Client: My target is a DNA methyltransferase: MQSFTERVVAIIQQIPPGHVMTYGQVAAEAGNPRGARQVVRVLHSMSKKYDLPWHRIINAQGGISTPENAEEKGNAQRQRLTSEGVQFDDKGRIPLEIYRWHPPL
My starting design is an antibody Fv: VH: EVQLVQSGAEVKKPGSSVKVSCKASGYSGSLYLMHWVRQAPGQGLEWIGEILAYRGIPKYNQKFKDRATLTVDKSTSTAYMELSSLRSEDTAVYYCAREEVDSPDPDEEVWGQGTLVTVSS VL: DIQMTQSPSSVSASVGDRVTITCKASQSIGDDLAWYQQKPGKSPKLLIYKGNNLASGVPSRFSDSGSGTDFTLTISSLQPEDFATYFCQQSDSDHFTFGGGTKVEIK

Here is the predicted structure of the unmutated complex.
């Protein structure tokens, strides 16, 4: 049985360019719908090791650079998403109804 | 604004099955969990299980895993809980409760009105 | 399974009284505790979730304290609409467990 961390990594690796998932969505898909904070920790510890498309994970409001509000990281995330064709709305949010990815079963 | 409307009360004989429905009205189509909880007369709350609606993947309380079946019909926005091999101790009010996984308001939890299932010979 | 032991099972109180209800978990649950209110014939209503977060529309007279294994719901000044049964509930990755309930009755 894969660990939650292994499932989270596998799910994030599959997100195609121009699509996003939320932290809560990743946690639910990995089998722990209450594990959004653990997904944040996996991204912090594993993104470099596995070359994860961390920029494709956003908060539930469609916002980037959440919990730490790092301006430079947020600018890098926005640039990567924009280069993949993601368009932000007037409030700087990503419309999830357009860009949310639903992994295959 | 989401409301959950459950099917009406049922009287069942021991050994039979019951299928309770829980229909969402108003808003639909979010990433959510549907929980099922029961309450026997004068007793506390007992969690039966949950289903991740858009994937149809259930998790069960071990006590119920052999008799309970949770499903969702996305086309009608209706969740179902079926309980088989009914016994008198299954007499209870059965509730559905919707938990939004990605809600901006994580305290937005909606409960159905409850369905009384009475098991008697 | 994590067992939730709730006490007292009932309390008689008057309007204006301070009421406290305790809930003990059989193992540490951090702050993963919720409190529900249930009035006769009605479905449960979420009051407090994950530490001391009041659900929308819940009056500030309701509060939670504690962490780990020991939690307390306090109603600082009981109102007529507060006569109900209260349940604690824990969650983990696989299941929920409810406490046995505390009925708050008019003295």
């Amino acid at each position: 049985m894969q660990s939650f961390t292994e499932r989270v990594v596998a799910i994030i690796q599959q997100i195609p360019p121009g699509h996003v998932m939320t932290y809560g969505q990743v946690a639910a898909e990995a089998g722990n719908p209450r594990g959004a904070r653990q997904v944040v920790r996996v991204l912090h510890s594993m993104s470099k090791k596995y070359d994860l498309p961390w920029h494709r994970i956003i908060n539930a409001q469609g916002g980037i650079s959440t919990p730490e509000n790092a301006e430079e990281k947020g600018n890098a995330q926005r640039q990567r998403l924009t280069s993949e064709g993601v368009q932000f709305d007037d409030k700087g949010r990503i419309p999830l109804e357009i860009y949310r990815w639903h992994p295959p079963l | 604004e989401v409301q959950l409307v459950q099917s009406g009360a049922e009287v069942k004989k021991p050994g039979s099955s019951v299928k309770v429905s829980c229909k969402a009205s108003g808003y639909s189509g979010s990433l959510y969990l549907m929980h099922w909880v029961r309450q026997a007369p004068g007793q506390g709350l007992e969690w039966i299980g949950e289903i991740l609606a858009y994937r149809g993947i259930p998790k069960y309380n071990q006590k119920f895993k052999d008799r309970a079946t949770l499903t969702v019909d996305k086309s009608t926005s209706t969740a179902y809980m079926e309980l088989s091999s009914l016994r008198s101790e299954d007499t209870a009010v059965y509730y559905c409760a919707r938990e939004e996984v990605d809600s901006p308001d994580p305290d937005e939890e909606v409960w159905g009105q409850g369905t009384l299932v009475t098991v008697s010979s | 399974d994590i067992q939730m032991t709730q006490s007292p099972s009932s309390v008689s109180a008057s309007v204006g009284d301070r009421v406290t209800i305790t809930c003990k978990a059989s193992q540490s649950i951090g702050d993963d505790l919720a409190w529900y209110q249930q009035k006769p014939g009605k479905s449960p209503k979420l009051l407090i979730y994950k530490g001391n977060n009041l659900a929308s529309g819940v009056p500030s007279r309701f509060s939670d304290s504690g962490s780990g294994t020991d939690f307390t719901l306090t109603i600082s000044s009981l109102q007529p609409e507060d006569f109900a049964t209260y349940f604690c509930q824990q969650s983990d990755s696989d299941h929920f467990t409810f406490g046995g309930g505390t009925k708050v009755e008019i003295k």
How does it sit on the target?

Consultant: Every structure and binding effect described here is computed, not measured. Numbering runs sequentially along each chain.

The heavy chain makes most of the contacts. Heavy Glu50 and Glu99 form salt bridges with target Arg34, which also lies against light Phe96. Heavy Leu31, Leu52 and Val101 cover a target helix at Gln25, Ala28 and Gly24, respectively. Heavy Tyr54 and Arg55 meet target Glu29, while heavy Asp102 hydrogen-bonds to target Thr22 and pairs with target Arg100. This design is the first reference, and any variant that ranks higher takes its place.

Client: What does heavy R55W do?

Consultant: Besides its salt bridge with target Glu29, heavy Arg55 in CDR-H2 hydrogen-bonds to the backbone of target Pro103 and rests on target Leu105. The substitution ranks lower, so arginine stays. The variant cannot be placed reliably, but a rigid, bulky ring may fit this spot less well than a flexible, charged side chain.

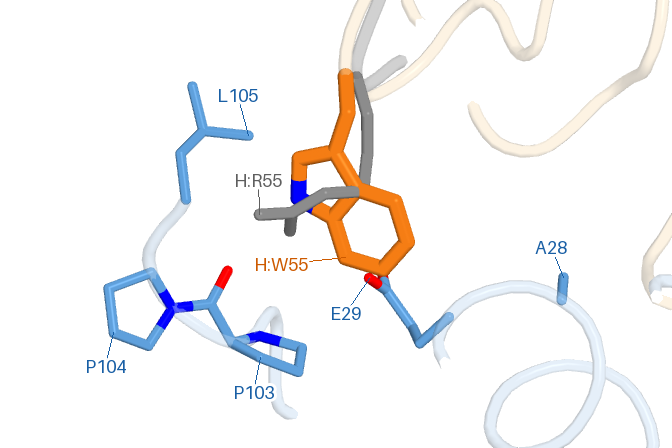
Heavy R55W is overlaid on the reference pose, with the old side chain gray, the new one orange, and target residues including Glu29, Pro103 and Leu105 blue. The close-ups each come from a single predicted structure, whose polar contacts are dashed; the text goes by what most predictions agree on, which may be fewer bonds.

Client: What about heavy V101H?

Consultant: Heavy Val101 in CDR-H3 sits against target Gly24. Histidine is predicted to destabilize the complex and is dropped. Its contacts are uncertain, though the ring is plausibly too large for a position so close to the helix.

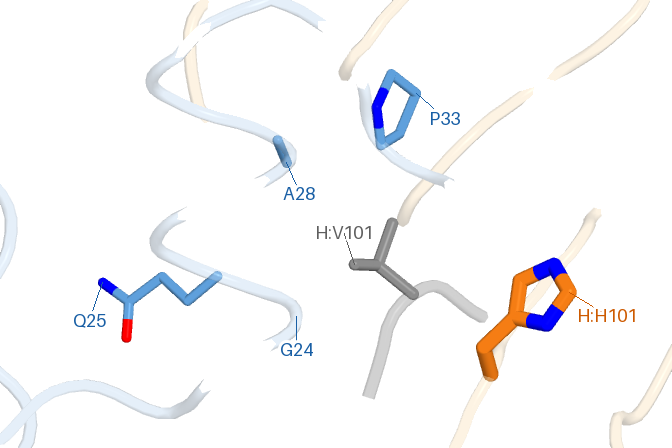
Heavy V101H is overlaid on the reference pose near target Gly24, Gln25, Ala28 and Pro33.

Client: How does heavy K59N fare?

Consultant: Heavy Lys59 donates a hydrogen bond to the backbone of target Gly31. This step is computed to be unfavorable, leaving the reference unchanged. No dependable structure emerges, but the shorter asparagine may be unable to reach that backbone.

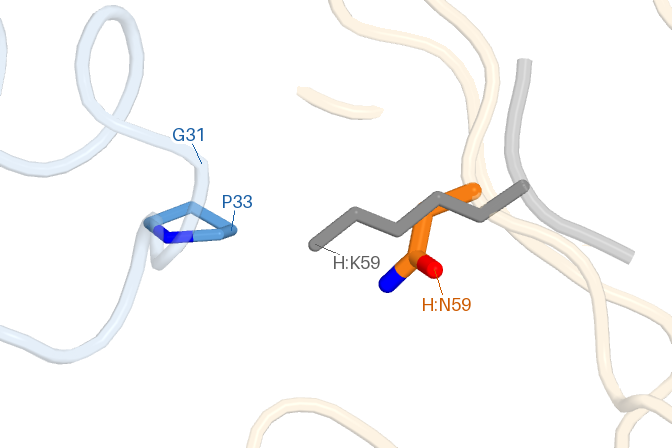
Heavy K59N is shown with target Gly31 and Pro33.

Client: And heavy L33I?

Consultant: Heavy Leu33 in CDR-H1 lies against target Pro33. Isoleucine ranks lower, so leucine remains. The new arrangement is unclear. Since the two residues match in size and are both hydrophobic, the likely issue is shape: isoleucine branches closer to the backbone.

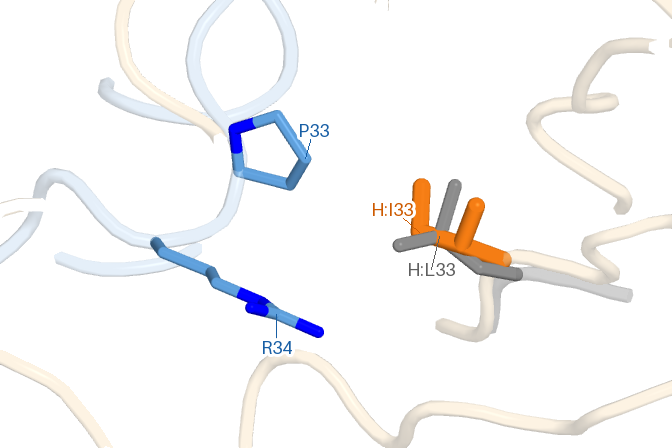
Heavy L33I is shown with target Pro33 and Arg34.

Client: What happens with heavy V101T?

Consultant: This again replaces the valine beside target Gly24. Threonine is predicted to stabilize the complex, and the variant becomes the reference. Heavy Thr101 lies against target Pro33, which heavy Leu52 now also touches. Heavy Asp102 gains a hydrogen bond to the backbone of target Gly24, and heavy Tyr54 shifts its packing from target His102 to Glu29. Unlike histidine, threonine keeps valine's compact shape, and its hydroxyl may suit the partly polar surroundings.

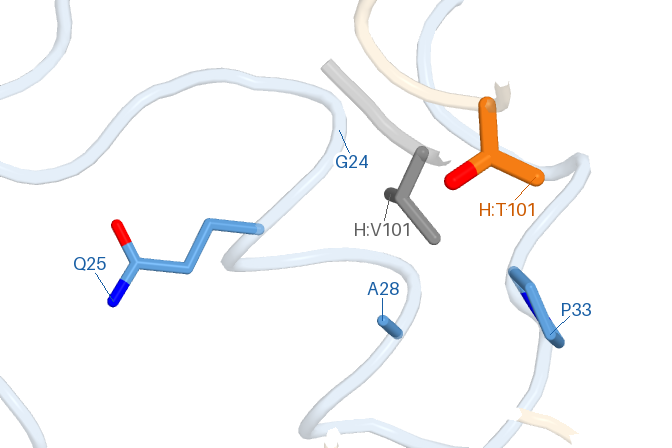
Heavy V101T is shown with target Gly24, Gln25, Ala28 and Pro33.

Client: How does heavy L52D compare?

Consultant: Heavy Leu52 touches target Ala28 and Pro33. Aspartate ranks higher and is carried forward. It keeps only the Pro33 contact, while heavy Tyr54 settles against target Ala28 and heavy Leu31 reaches target Gly24. Heavy Arg55 gives up target Glu29, Pro103 and Leu105 for a hydrogen bond to the backbone of target Ala28. The smaller side chain may let its neighbors close in on the helix, outweighing the lost salt bridge.

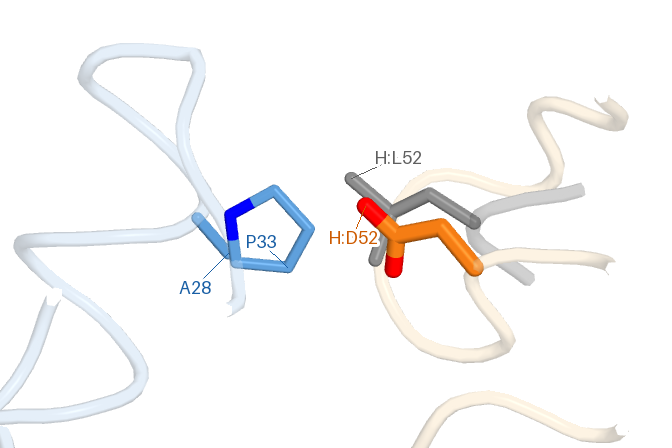
Heavy L52D is shown with target Ala28 and Pro33.

Client: What about heavy G56D/P106T?

Consultant: Heavy Gly56 has no lasting contact with the target, and heavy Pro106 only grazes target Arg37. The pair is expected to enhance affinity, and both substitutions enter the reference. Neither new residue holds a target contact. Heavy Pro104 gains one with target Ala36, while heavy Arg55 loses its hydrogen bond to target Ala28 and heavy Asp102 its packing against target Thr22. These shifts do not clearly explain the gain, and neither substitution can be credited alone.

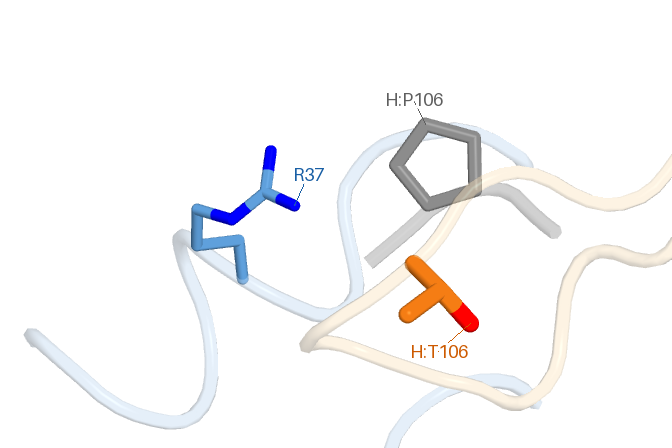
Heavy P106T is shown with target Arg37.

Client: What comes of heavy S103A/P104I?

Consultant: Heavy Ser103 brushes target Ala36. Heavy Pro104 lies against target Ala36, Arg37 and Val40, and its backbone hydrogen-bonds to that arginine. The variant ranks about level with the reference and is not adopted. Heavy Ala103 skims target Ala36 and Arg37. Heavy Ile104 keeps the backbone bond and touches target Tyr23, Ala36 and Val40, while heavy Asp107 gains a salt bridge with target Arg37. This largely nonpolar patch seems to accept either proline or isoleucine, although the two substitutions could offset each other.

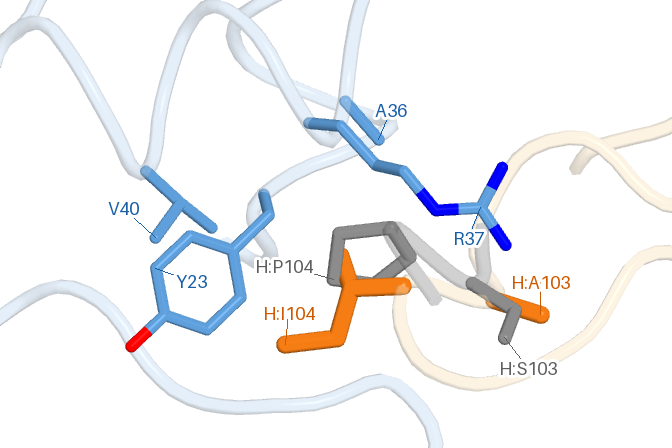
Heavy S103A/P104I is shown with target Tyr23, Ala36, Arg37 and Val40.

Client: And light H95P?

Consultant: Light His95 in CDR-L3 makes no consistent contact with the target. The step is computed to be roughly neutral, so histidine stays. Proline does not engage the target either, which probably explains the indifference, although heavy Asp102 regains its packing against target Thr22.

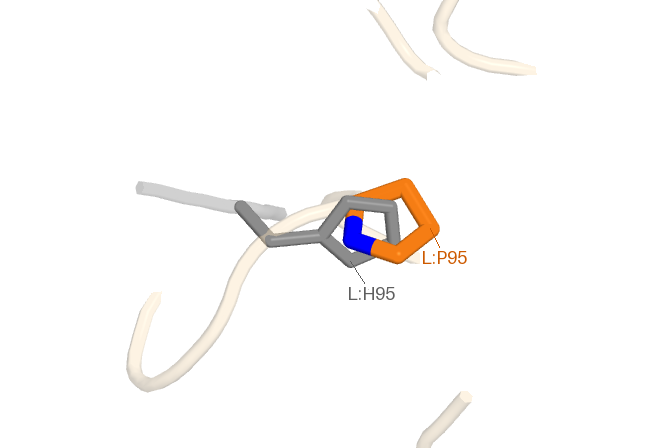
Light H95P is shown, with no target residue near enough to draw.

Client: What does heavy D102N/D105Q do?

Consultant: Heavy Asp102 hydrogen-bonds to target Thr22 and the backbone of target Gly24, and fits against target Gly24 and Ala60. Heavy Asp105 bonds to target Arg37 through its own backbone. The pair is predicted to destabilize the complex greatly and is set aside. There is no trustworthy model of its contacts. Losing two negative charges near target arginines may be costly, and asparagine is a weaker hydrogen-bond acceptor than aspartate, but the substitutions cannot be separated here.

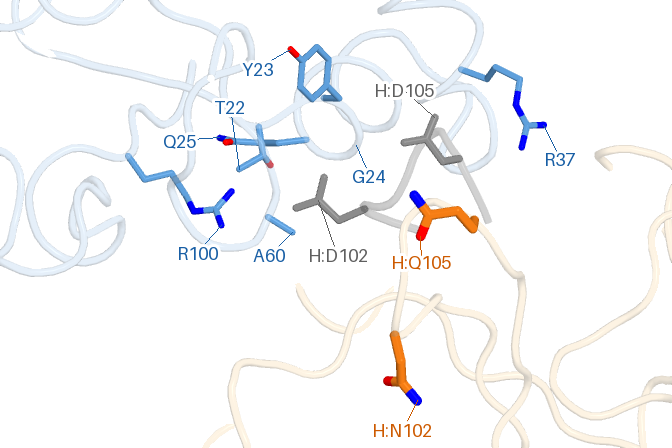
Heavy D102N/D105Q is overlaid on the reference pose near target Thr22, Gly24, Arg37, Ala60 and Arg100.

Client: How about heavy T106S/D107Y?

Consultant: Neither heavy Thr106 nor heavy Asp107 keeps a contact with the target in the reference. Together the substitutions are computed to be favorable, and both are kept. The new residues also lack lasting target contacts, and nothing is gained or lost elsewhere, so the contacts offer no explanation. An effect on the shape of CDR-H3 is possible.

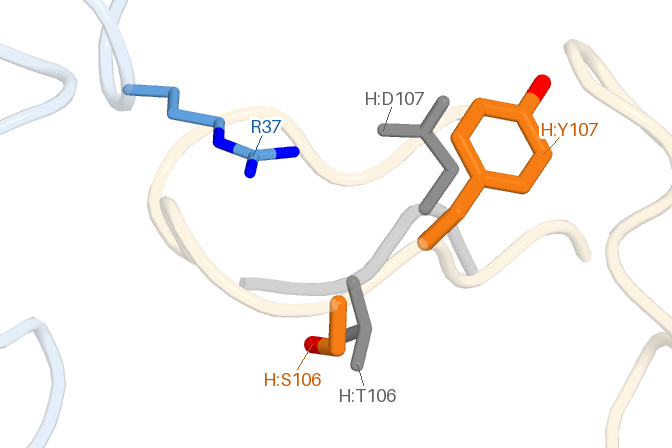
Heavy T106S/D107Y is shown with target Arg37.

Client: Where does heavy L33F/R55L rank?

Consultant: Heavy Leu33 now rests on target Pro33 and Arg34, and heavy Arg55 on target Ala28 and Gly31. The variant ranks far lower, and the reference stands. Its placement is unresolved. Phenylalanine may crowd the target loop, or leucine may lack the reach and polarity of arginine. Both ideas fit the earlier single substitutions at these positions.

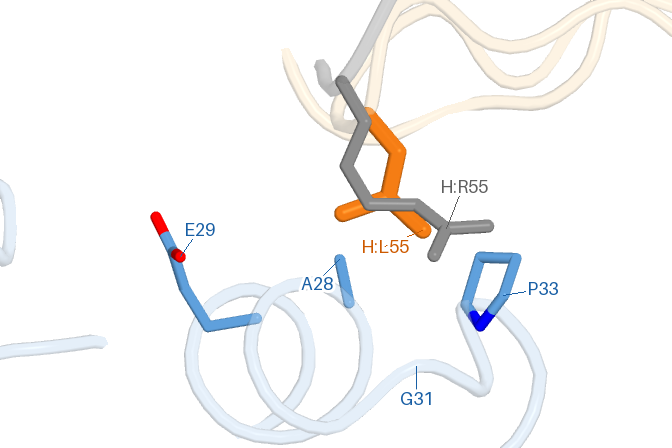
Heavy R55L is overlaid on the reference pose near target Ala28, Glu29, Gly31 and Pro33.

Client: What happens with heavy L31K/A53S?

Consultant: Heavy Leu31 covers target Gly24 and Gln25, while heavy Ala53 has no regular partner on the target. This step is expected to reduce affinity sharply and is not kept. Heavy Lys31 touches target Gly24 and Ala28 and hydrogen-bonds to the backbone of target Pro33, while heavy Ser53 remains unengaged.

Heavy Arg55 and Asp102 gain hydrogen bonds to the target backbone at Ala28 and Gln25, respectively, and light Phe96 meets target Arg34. However, heavy Asp52 and Thr101 both lose target Pro33, and heavy Arg55 loses target Gly31. The lysine may intrude on close packing that the added hydrogen bonds cannot replace, though the serine could also contribute.

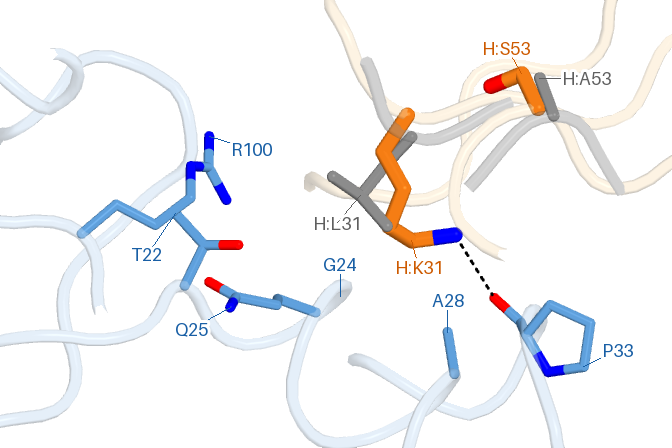
Heavy L31K/A53S is shown with target residues including Gly24, Gln25, Ala28 and Pro33.

Client: And heavy L33N?

Consultant: Heavy Leu33 lies across target Pro33 and Arg34. Asparagine is computed to be strongly unfavorable, so leucine is retained. The variant has no well-defined fit, but a small polar amide is probably a poor partner for the proline ring. Taken with isoleucine, this suggests that both hydrophobicity and shape matter.

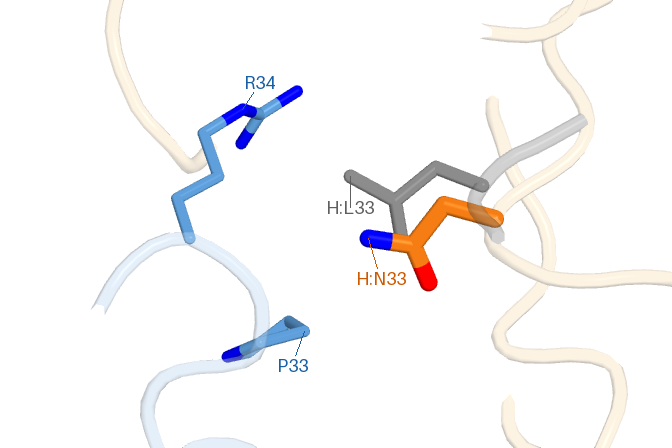
Heavy L33N is overlaid on the reference pose beside target Pro33 and Arg34.

Client: What about heavy D102R?

Consultant: Heavy Asp102 still hydrogen-bonds to target Thr22 and the Gly24 backbone, next to target Ala60. Arginine ranks far lower and is discarded. Its contacts cannot be assigned with confidence. A short carboxylate suits the hydrogen-bond donors here, whereas arginine is long, is itself a donor, and may be repelled by nearby target Arg100. The earlier pair containing asparagine is consistent with a need for that carboxylate.

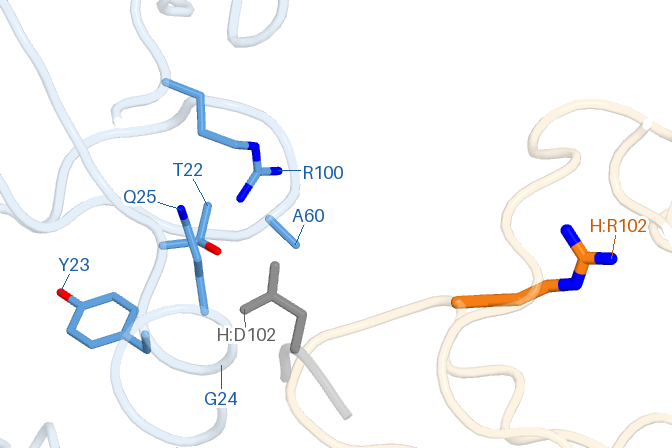
Heavy D102R is overlaid on the reference pose near target Thr22, Gly24, Ala60 and Arg100.

Client: Which design ranks highest overall?

Consultant: The one carrying heavy L52D/G56D/V101T/P106S/D107Y, which ranks far higher than the start: VH: EVQLVQSGAEVKKPGSSVKVSCKASGYSGSLYLMHWVRQAPGQGLEWIGEIDAYRDIPKYNQKFKDRATLTVDKSTSTAYMELSSLRSEDTAVYYCAREETDSPDSYEEVWGQGTLVTVSS VL: DIQMTQSPSSVSASVGDRVTITCKASQSIGDDLAWYQQKPGKSPKLLIYKGNNLASGVPSRFSDSGSGTDFTLTISSLQPEDFATYFCQQSDSDHFTFGGGTKVEIK

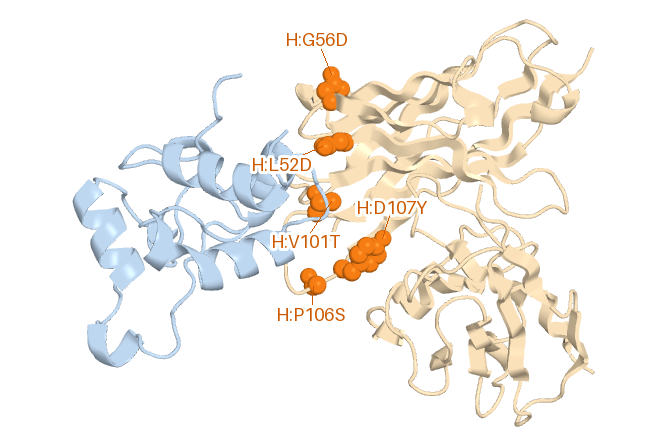
The whole final complex is shown with the target pale blue, the binder pale orange, and side chains that differ from the start as orange spheres.

Client: So what does this target want from a binder?

Consultant: The predictions favor acidic anchors around a closely fitted center. Heavy Glu50 and Glu99 pair with target Arg34, although no step varies them, and heavy Asp102 accepts hydrogen bonds from target Thr22 and Gly24. Around target Pro33, they favor leucine at heavy 33 and compact side chains beside it, aspartate at heavy 52 and threonine at heavy 101.

Heavy Leu31, Tyr54 and Arg55 cover the target from Gly24 to Gly31, with the tyrosine hydrogen-bonding to target Gln25 and Glu29. A nonpolar residue at heavy 104 suits target Tyr23, Ala36 and Val40. Heavy Asp56, Ser106 and Tyr107 are supported only as parts of paired substitutions.

On the heavy chain, the predictions argue against rings at 55 or 101, asparagine at 59, isoleucine or asparagine at 33, and charge reversal at 102. They also disfavor the heavy pairs L31K/A53S, L33F/R55L and D102N/D105Q. An added hydrogen bond or salt bridge does not by itself raise predicted affinity, and keeping the fit around target Pro33 appears to matter more.